A nanobody against the helical surface of homeodomain-only protein

The site considered here on homeodomain-only protein mixes acidic and amide side chains with aliphatic groups and a tyrosine ring. A binder must cover the nonpolar parts while compensating the polar ones for the water they lose, and most of the site is helical, so much of its backbone is already hydrogen bonded.

Target sequence: MSAEPANGPTEDQVEILEYNFNKVNRHPDPTTLCLIAAEAGLSEEETQKWFKQRLAQWRRSEGLPSECRSVTD

Starting nanobody sequence: EVQLVESGGGVVQPGGSLRLSCAASGFILRHIANYWYRQAAGIERELIASILANGITNYVDSVKGRFTISRDNSENTMYLQMNSLRAEDTGLYYCAAGSVLAAYRGSEEDLDYWGQGTLVTVSS

Co-folded model of the target and the binder:
């Protein structure tokens, strides 16, 4: 039996992280990341992972050209 | 529209108590850090208490043990219970909300929202 990793932020934690992503810093330095992690109740590692993934998502939504696809992708 | 509105200030004798309220609209208080500041005449506005999104509270030494910050998430309202008031507690009290960095850096630039202030006067 593997332990379920505690790896996903709850809905409430995501709202805390979203505020910080949108209003504070999309790529926080280590000190800022530590403070955000403590505020959200997450490890620094989990928080850094979330910000990395969220930044990639934001960059795609802002201008990645992905409209040229074949029908069968 | 985003607003913070303080209430509950007034005149009280030394040793007395007051409870300040800060009602928020346009955002959810528990998703960001919340703060009380005060400004006495001739002095720079100072942070006196904070409550983080996760509920952790902090106080400056001059109010610790006398003031209690709290939040009622169902009413989207923050409070400051002030007991054992002293003359030096007289001042204009502001609620504010924003980044946890405001407490860390002492910078009001990290705060997104401010109330207008409510006056507390401690005098005999």
């Amino acid at each position: 039996m593997s332990a379920e990793p505690a790896n996903g932020p709850t809905e409430d934690q995501v709202e805390i992280l979203e505020y910080n992503f949108n209003k504070v810093n999309r790529h926080p330095d280590p000190t800022t990341l530590c403070l955000i992690a403590a505020e959200a109740g997450l490890s620094e590692e989990e928080t850094q992972k979330w910000f990395k993934q969220r930044l990639a998502q934001w960059r795609r939504s802002e201008g990645l050209p992905s409209e040229c696809r074949s029908v069968t992708d | 529209e985003v607003q913070l509105v303080e209430s509950g200030g007034g005149v009280v004798q030394p040793g007395g108590s007051l409870r300040l309220s800060c009602a928020a609209s346009g955002f959810i208080l528990r998703h960001i850090a919340n703060y009380w500041y005060r400004q006495a005449a001739g002095i720079e506005r100072e942070l006196i208490a904070s409550i983080l999104a996760n509920g952790i509270t902090n106080y400056v030494d001059s109010v610790k043990g006398r003031f209690t910050i709290s939040r009622d998430n169902s009413e989207n309202t923050m409070y400051l219970q002030m007991n054992s008031l002293r003359a030096e507690d007289t001042g204009l009290y502001y609620c504010a909300a924003g980044s946890v960095l405001a407490a860390y850096r002492g910078s009001e630039e990290d705060l997104d929202y401010w109330g207008q202030g409510t006056l507390v006067t401690v005098s005999s």

All structures and effects on binding described here are computed estimates, and none has been measured. Residues are numbered sequentially along each chain, without an antibody numbering scheme.

In the starting model, the binder's CDR1 loop meets target D12 through R30 and H31, target Y19 through I32, and target E39 through the backbone of A33. In CDR2, A53 and N54 lie against target I16, A38 and E39. In CDR3, S99 and D112 hydrogen bond to target Y19, while V100, L101 and Y104 cover target T31, T32 and L35. Every edit is made to the binder, and each mutant is compared with the template, the best design so far.

1. The edit A33→S is predicted to be a neutral change. Serine keeps the backbone hydrogen bond to target E39 and adds another through its hydroxyl. Nearby contacts shift, with binder S99 trading its bond to target Y19 for one to N20, but there is no net advantage and the template stays.

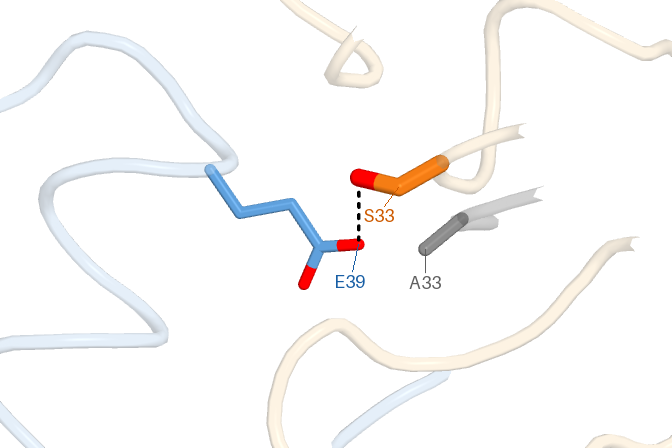
Binder edit A33→S beside target E39, with the old side chain gray, the new one orange and the target residue blue. Each close-up shows one of several predicted models, with close polar atoms joined by dashes; the discussion ignores those that don't recur across predictions.

2. Predicted affinity with A53→N is compromised. The alanine methyl group rests against target I16 and E39, whereas the mutant cannot be placed reliably on the target. A larger, polar amide may fit poorly in that space.

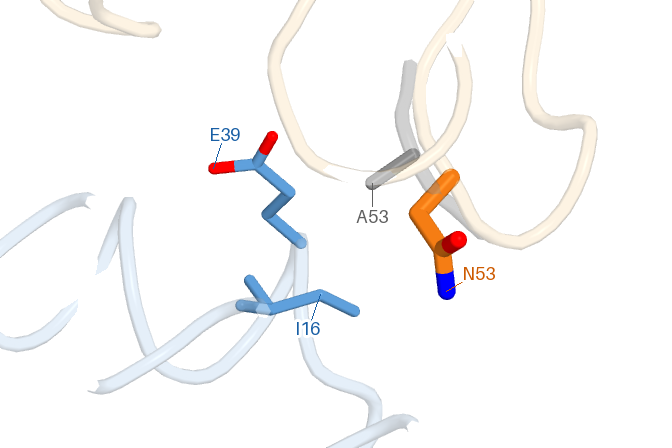
A53→N with target I16 and E39.

3. Carrying S99→T and Y113→F, the nanobody is expected to bind more weakly than the template. Binder S99 bonds through its backbone to target Y19, and binder Y113 only grazes target K23. The mutant's binding geometry is uncertain, so the added methyl and the lost hydroxyl cannot be judged separately.

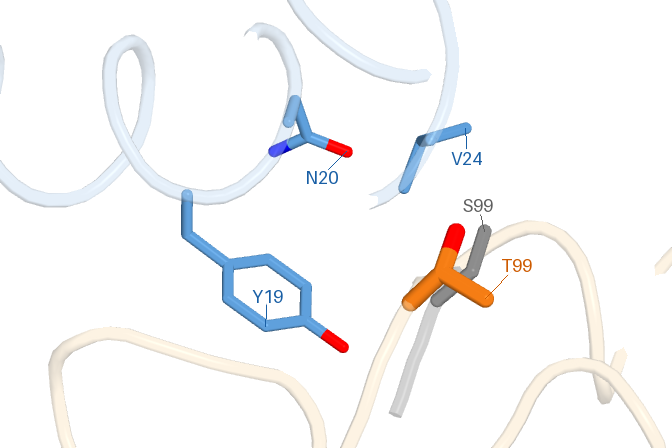
S99→T with target Y19, N20 and V24.

4. Two changes are made, A53→Y and V100→R, and predicted binding declines steeply. Small nonpolar groups, the first against target I16 and E39 and the second against L35, give way to a ring and a long cation. Crowding is plausible at either position, although no dependable complex is available to show it.

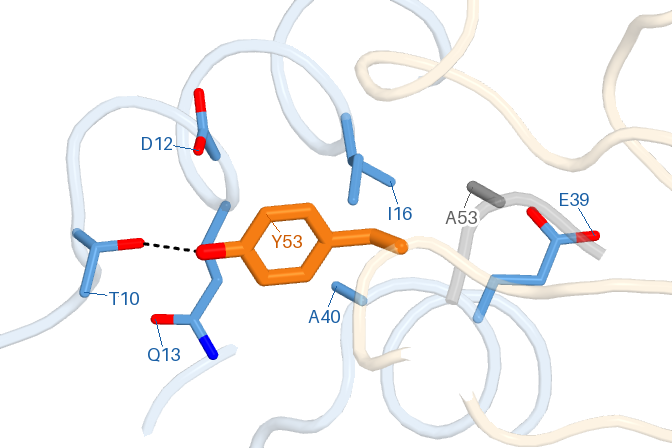
A53→Y among target D12, Q13, I16 and E39.

5. Against the target, G98→E with L101→I makes for a much worse predicted binder. In the template, G98 brushes target Y19 and L101 rests on target T32. The mutant finds no well-defined position, perhaps because replacing glycine or moving the leucine's branch point disturbs CDR3.

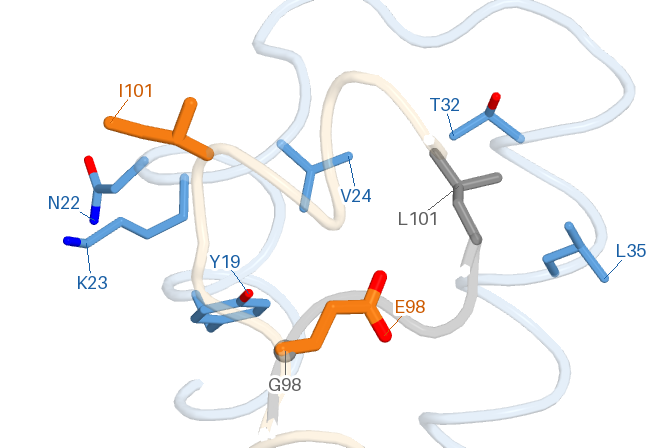
G98→E and L101→I laid onto the template's pose, near target Y19, K23, T32 and L35.

6. The pair A33→Y and A53→N gives a far weaker binder in the prediction. Both alanines adjoin target E39, and their replacements leave the docking unresolved. The loss exceeds that from A53→N alone, suggesting that tyrosine at 33 adds a penalty in this combination.

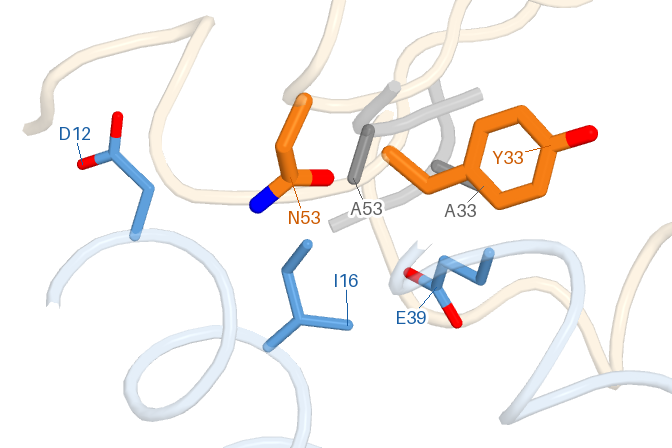
A33→Y and A53→N with target D12, I16 and E39.

7. Computed affinity for I32→P with Y104→R is reduced. The edits replace the side chains covering target Y19 and target T31 and L35, respectively, and the new contacts cannot be established. Proline may distort CDR1, or arginine may suit the largely nonpolar patch poorly.

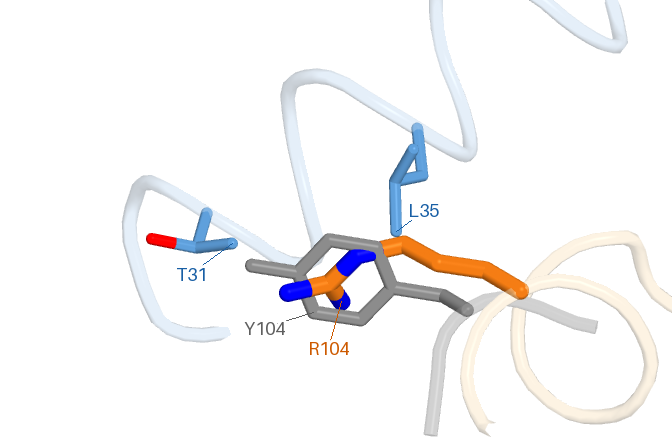
Y104→R with target T31 and L35.

8. Carrying Y104→Q alone, the nanobody is predicted to be weaker than the template. No trustworthy arrangement emerges once the ring lying on target T31 and L35 is gone. A flexible amide is presumably a poor substitute for that broad, flat surface.

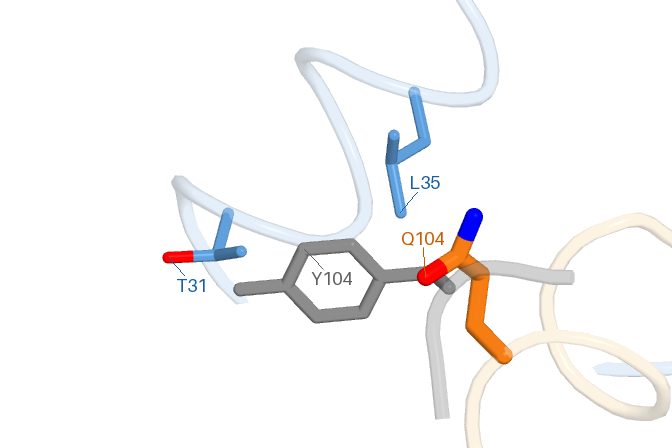
Y104→Q with target T31 and L35.

9. The binder receives A33→S and L52→W, and the predicted outcome is an improvement. Leucine has no persistent target contact, but tryptophan reaches target A38 and E39, while S33 hydrogen bonds to E39. Since A33→S alone is neutral, the larger indole surface probably supplies the gain, possibly with help from the serine. Both edits enter the template.

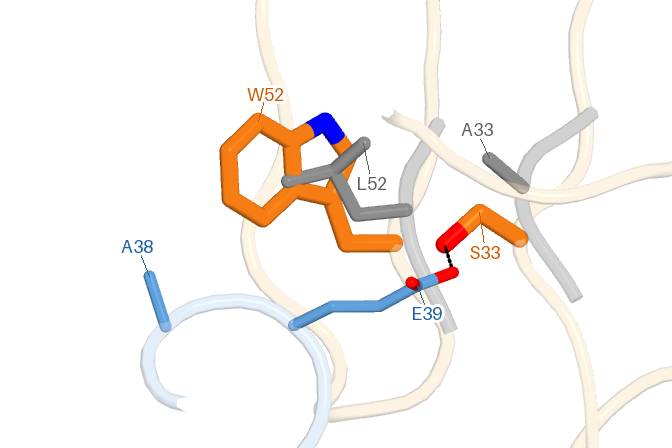
A33→S and L52→W with target A38 and E39.

10. H31→R with N54→K makes for a worse modelled binder. Arginine replaces the histidine's hydrogen bond to target D12 with a salt bridge. Lysine touches target G41 but gives up the asparagine's bonds to the backbone of target A38 and E39. That loss may outweigh any benefit from pairing charges, though the edits are not separated.

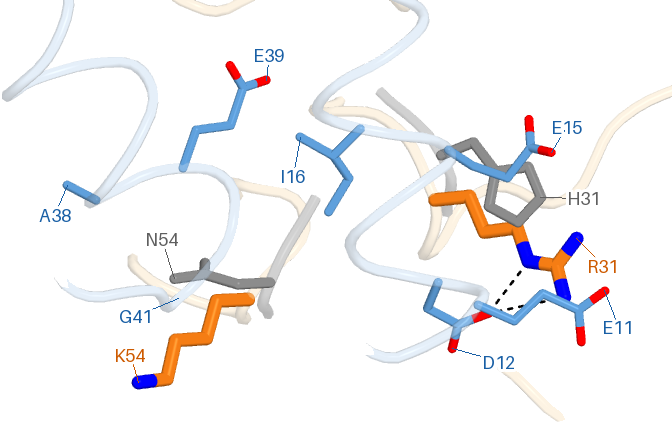
H31→R and N54→K with target D12, E15, A38, E39 and G41.

11. A53→V is predicted to give a much worse binder. Alanine sits against target I16, and with valine the complex is no longer clearly defined. Since both a nonpolar and a polar replacement fare badly, size is the likelier constraint here.

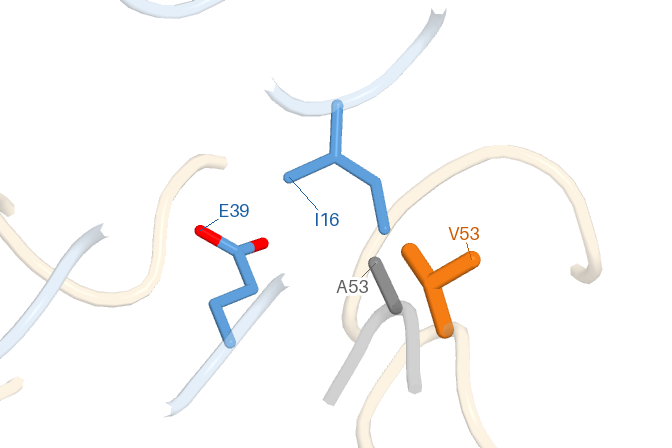
A53→V with target I16 and E39.

12. Expected affinity with W52→L and N54→V is essentially unaltered. Leucine touches target E39 but loses A38. Valine forfeits the hydrogen bond to target A38, keeps the backbone pairing with E39, and spreads onto A40 and G41. Gains at one position may offset losses at the other, and the template is retained.

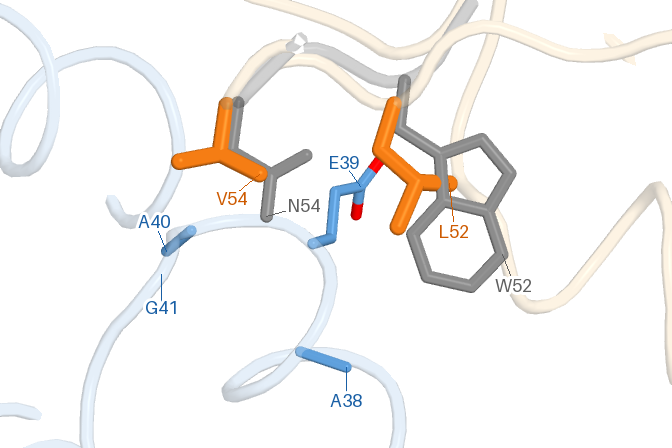
W52→L and N54→V with target A38, E39, A40 and G41.

13. Carrying S33→G and V100→I, the nanobody is computed to bind far more weakly than the template. Both original residues contact target E39, and the mutant has no reliable placement. Glycine may loosen CDR1, or isoleucine may overfill the space beside the glutamate.

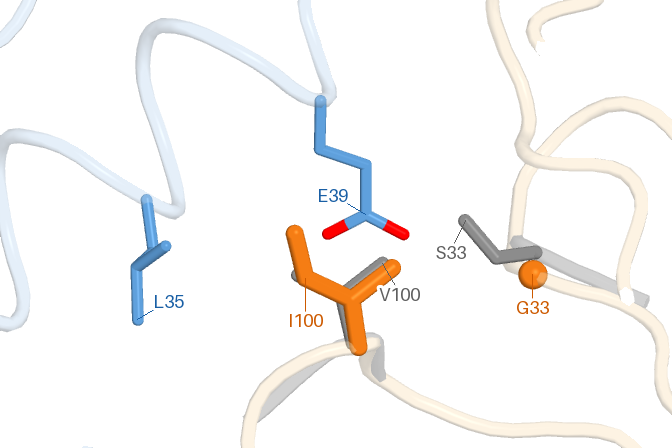
S33→G and V100→I with target L35 and E39.

14. A single change is made, N54→S, and predicted binding improves. Serine preserves the backbone pairing with target E39, and its side chain bonds to the backbone of both A38 and E39, where asparagine's reaches only A38. Binder I56 also settles onto target A38. The short hydroxyl seems well matched to this helix end, where backbone groups are more accessible, and the edit joins the template.

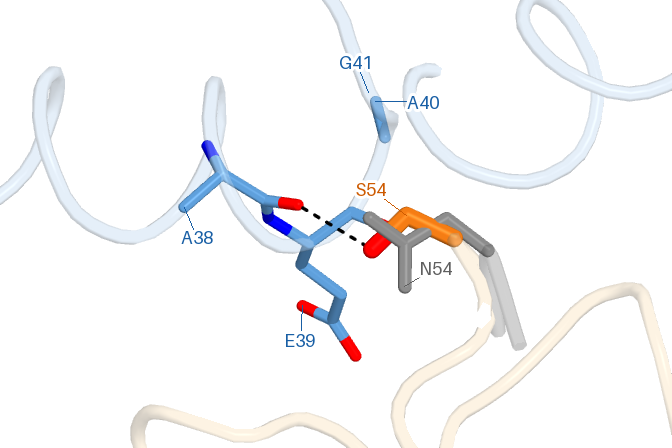
N54→S with target A38, E39, A40 and G41.

15. Against the target, S33→G with S54→Y makes for a far poorer predicted binder. The edits remove both serines that hydrogen bond around target A38 and E39, and the resulting geometry is uncertain. Tyrosine may be too long for the helix end, but S33→G also appears in mutant 13 and could contribute to both losses.

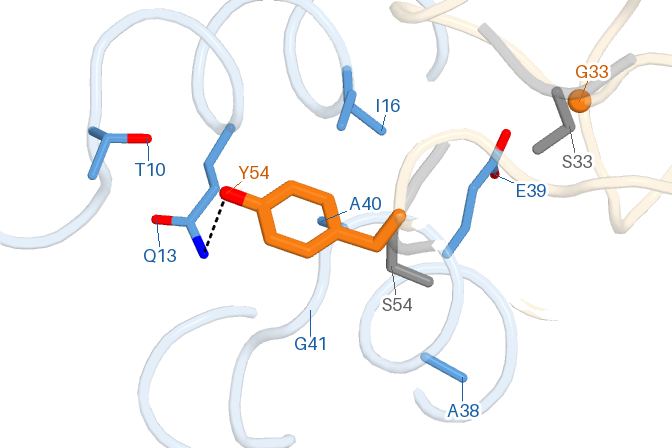
S33→G and S54→Y with target I16, A38, E39 and G41.

16. S99→A with V100→H is modelled as a much worse binder. Alanine stays against target Y19 but loses the hydrogen bond to N20, while histidine keeps the valine's contacts with target E39. Binder L101 leaves target T32 and I36, and binder I56 leaves target A38, although binder Y104 gains target L35. The interface may be seated less well overall, with neither edit identifiable as the cause.

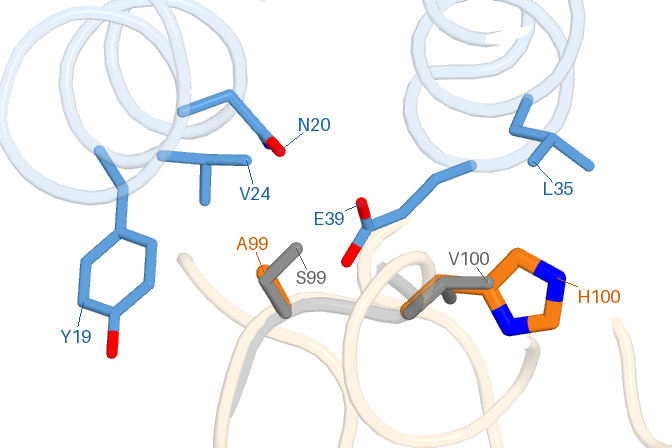
S99→A and V100→H with target Y19, N20, L35 and E39.

17. Predicted affinity with A53→G and L111→I is improved. Glycine only skims target I16 and E39, and position 111 has no lasting target contact before or after. Binder S33 and S99 regain backbone bonds to target E39 and Y19, respectively, and binder V100 returns to target L35, while some contacts, including those to target N20 and T32, lapse. Removing the methyl may let the loops settle better, but an indirect effect of I111 cannot be excluded. Both edits are carried forward.

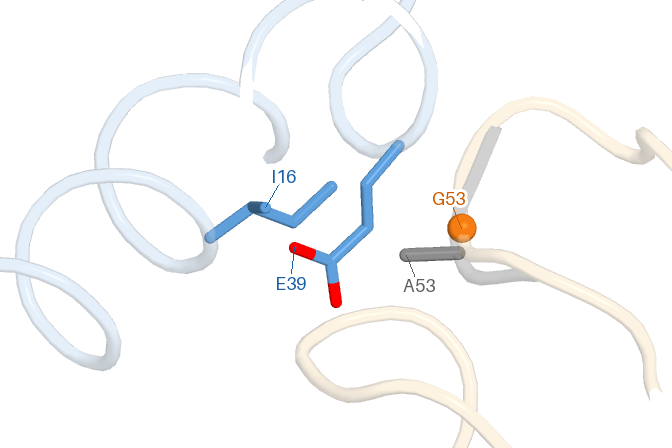
A53→G with target I16 and E39.

18. Carrying S99→R, the nanobody is expected to be weaker than the template. Arginine retains the backbone bond to target Y19 and adds packing against Y19 and V24, so the contacts do not explain the decline.

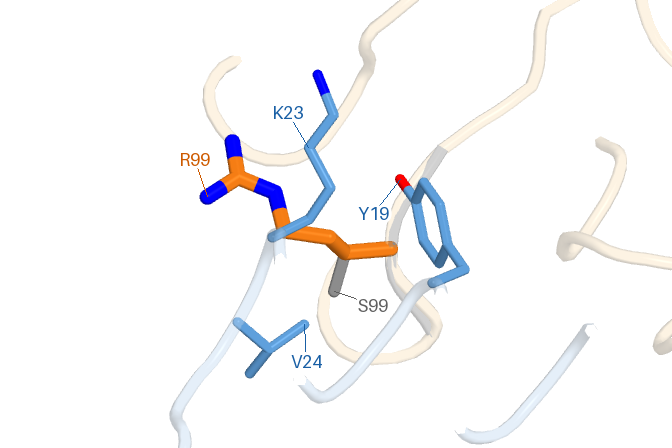
S99→R with target Y19, K23 and V24.

19. The edits S33→A and V100→T are made, with no appreciable change in predicted binding. Alanine loses the hydroxyl bond to target E39 but keeps the backbone bond, and threonine remains on E39 while leaving target L35. The lost contacts appear dispensable in this combination, and the template stands.

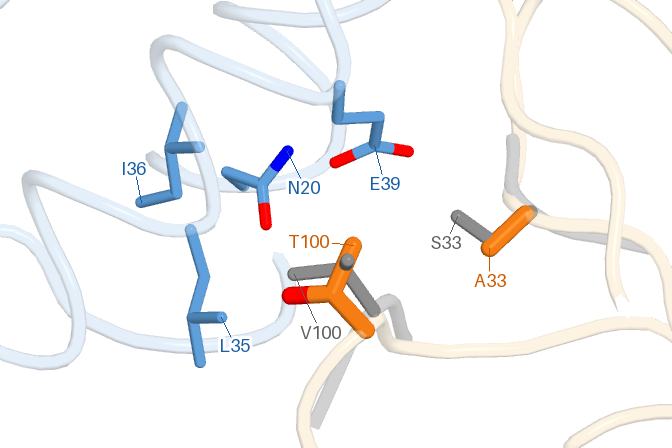
S33→A and V100→T with target N20, L35, I36 and E39.

The best design is mutant 17, which carries A33→S, L52→W, A53→G, N54→S and L111→I and is predicted to bind far better than the starting nanobody.

Final sequence: EVQLVESGGGVVQPGGSLRLSCAASGFILRHISNYWYRQAAGIERELIASIWGSGITNYVDSVKGRFTISRDNSENTMYLQMNSLRAEDTGLYYCAAGSVLAAYRGSEEDIDYWGQGTLVTVSS

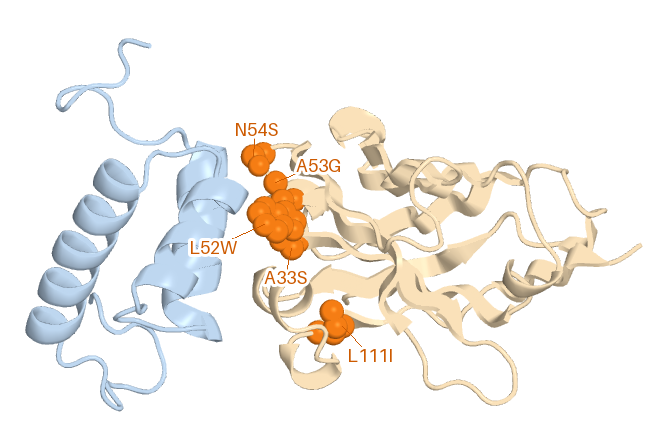
The final complex, with the target pale blue, the binder pale orange and the side chains that differ from the start as orange spheres.

The predictions favor a binder that fits closely around the helix end at target A38 and E39. This means a broad side chain such as tryptophan at binder position 52, minimal bulk at 53, and a short hydrogen-bonding serine at 54, with I56 alongside. Binder position 33 accepts alanine or serine, either of which can bond to target E39 through its backbone.

The rest of the modelled interface is inherited. Binder R30 and H31 supply charge and hydrogen bonding to target D12, binder I32, S99 and D112 surround target Y19, and binder V100 and Y104 cover target L35. The predictions favor keeping serine at 99, a side chain of valine's size at 100 and the aromatic ring at 104. They argue most directly against enlarging 53, arginine at 99 and glutamine at 104. Glycine or tyrosine at 33 and larger residues at 54 or 100 also look unfavorable, although that evidence comes only from paired edits.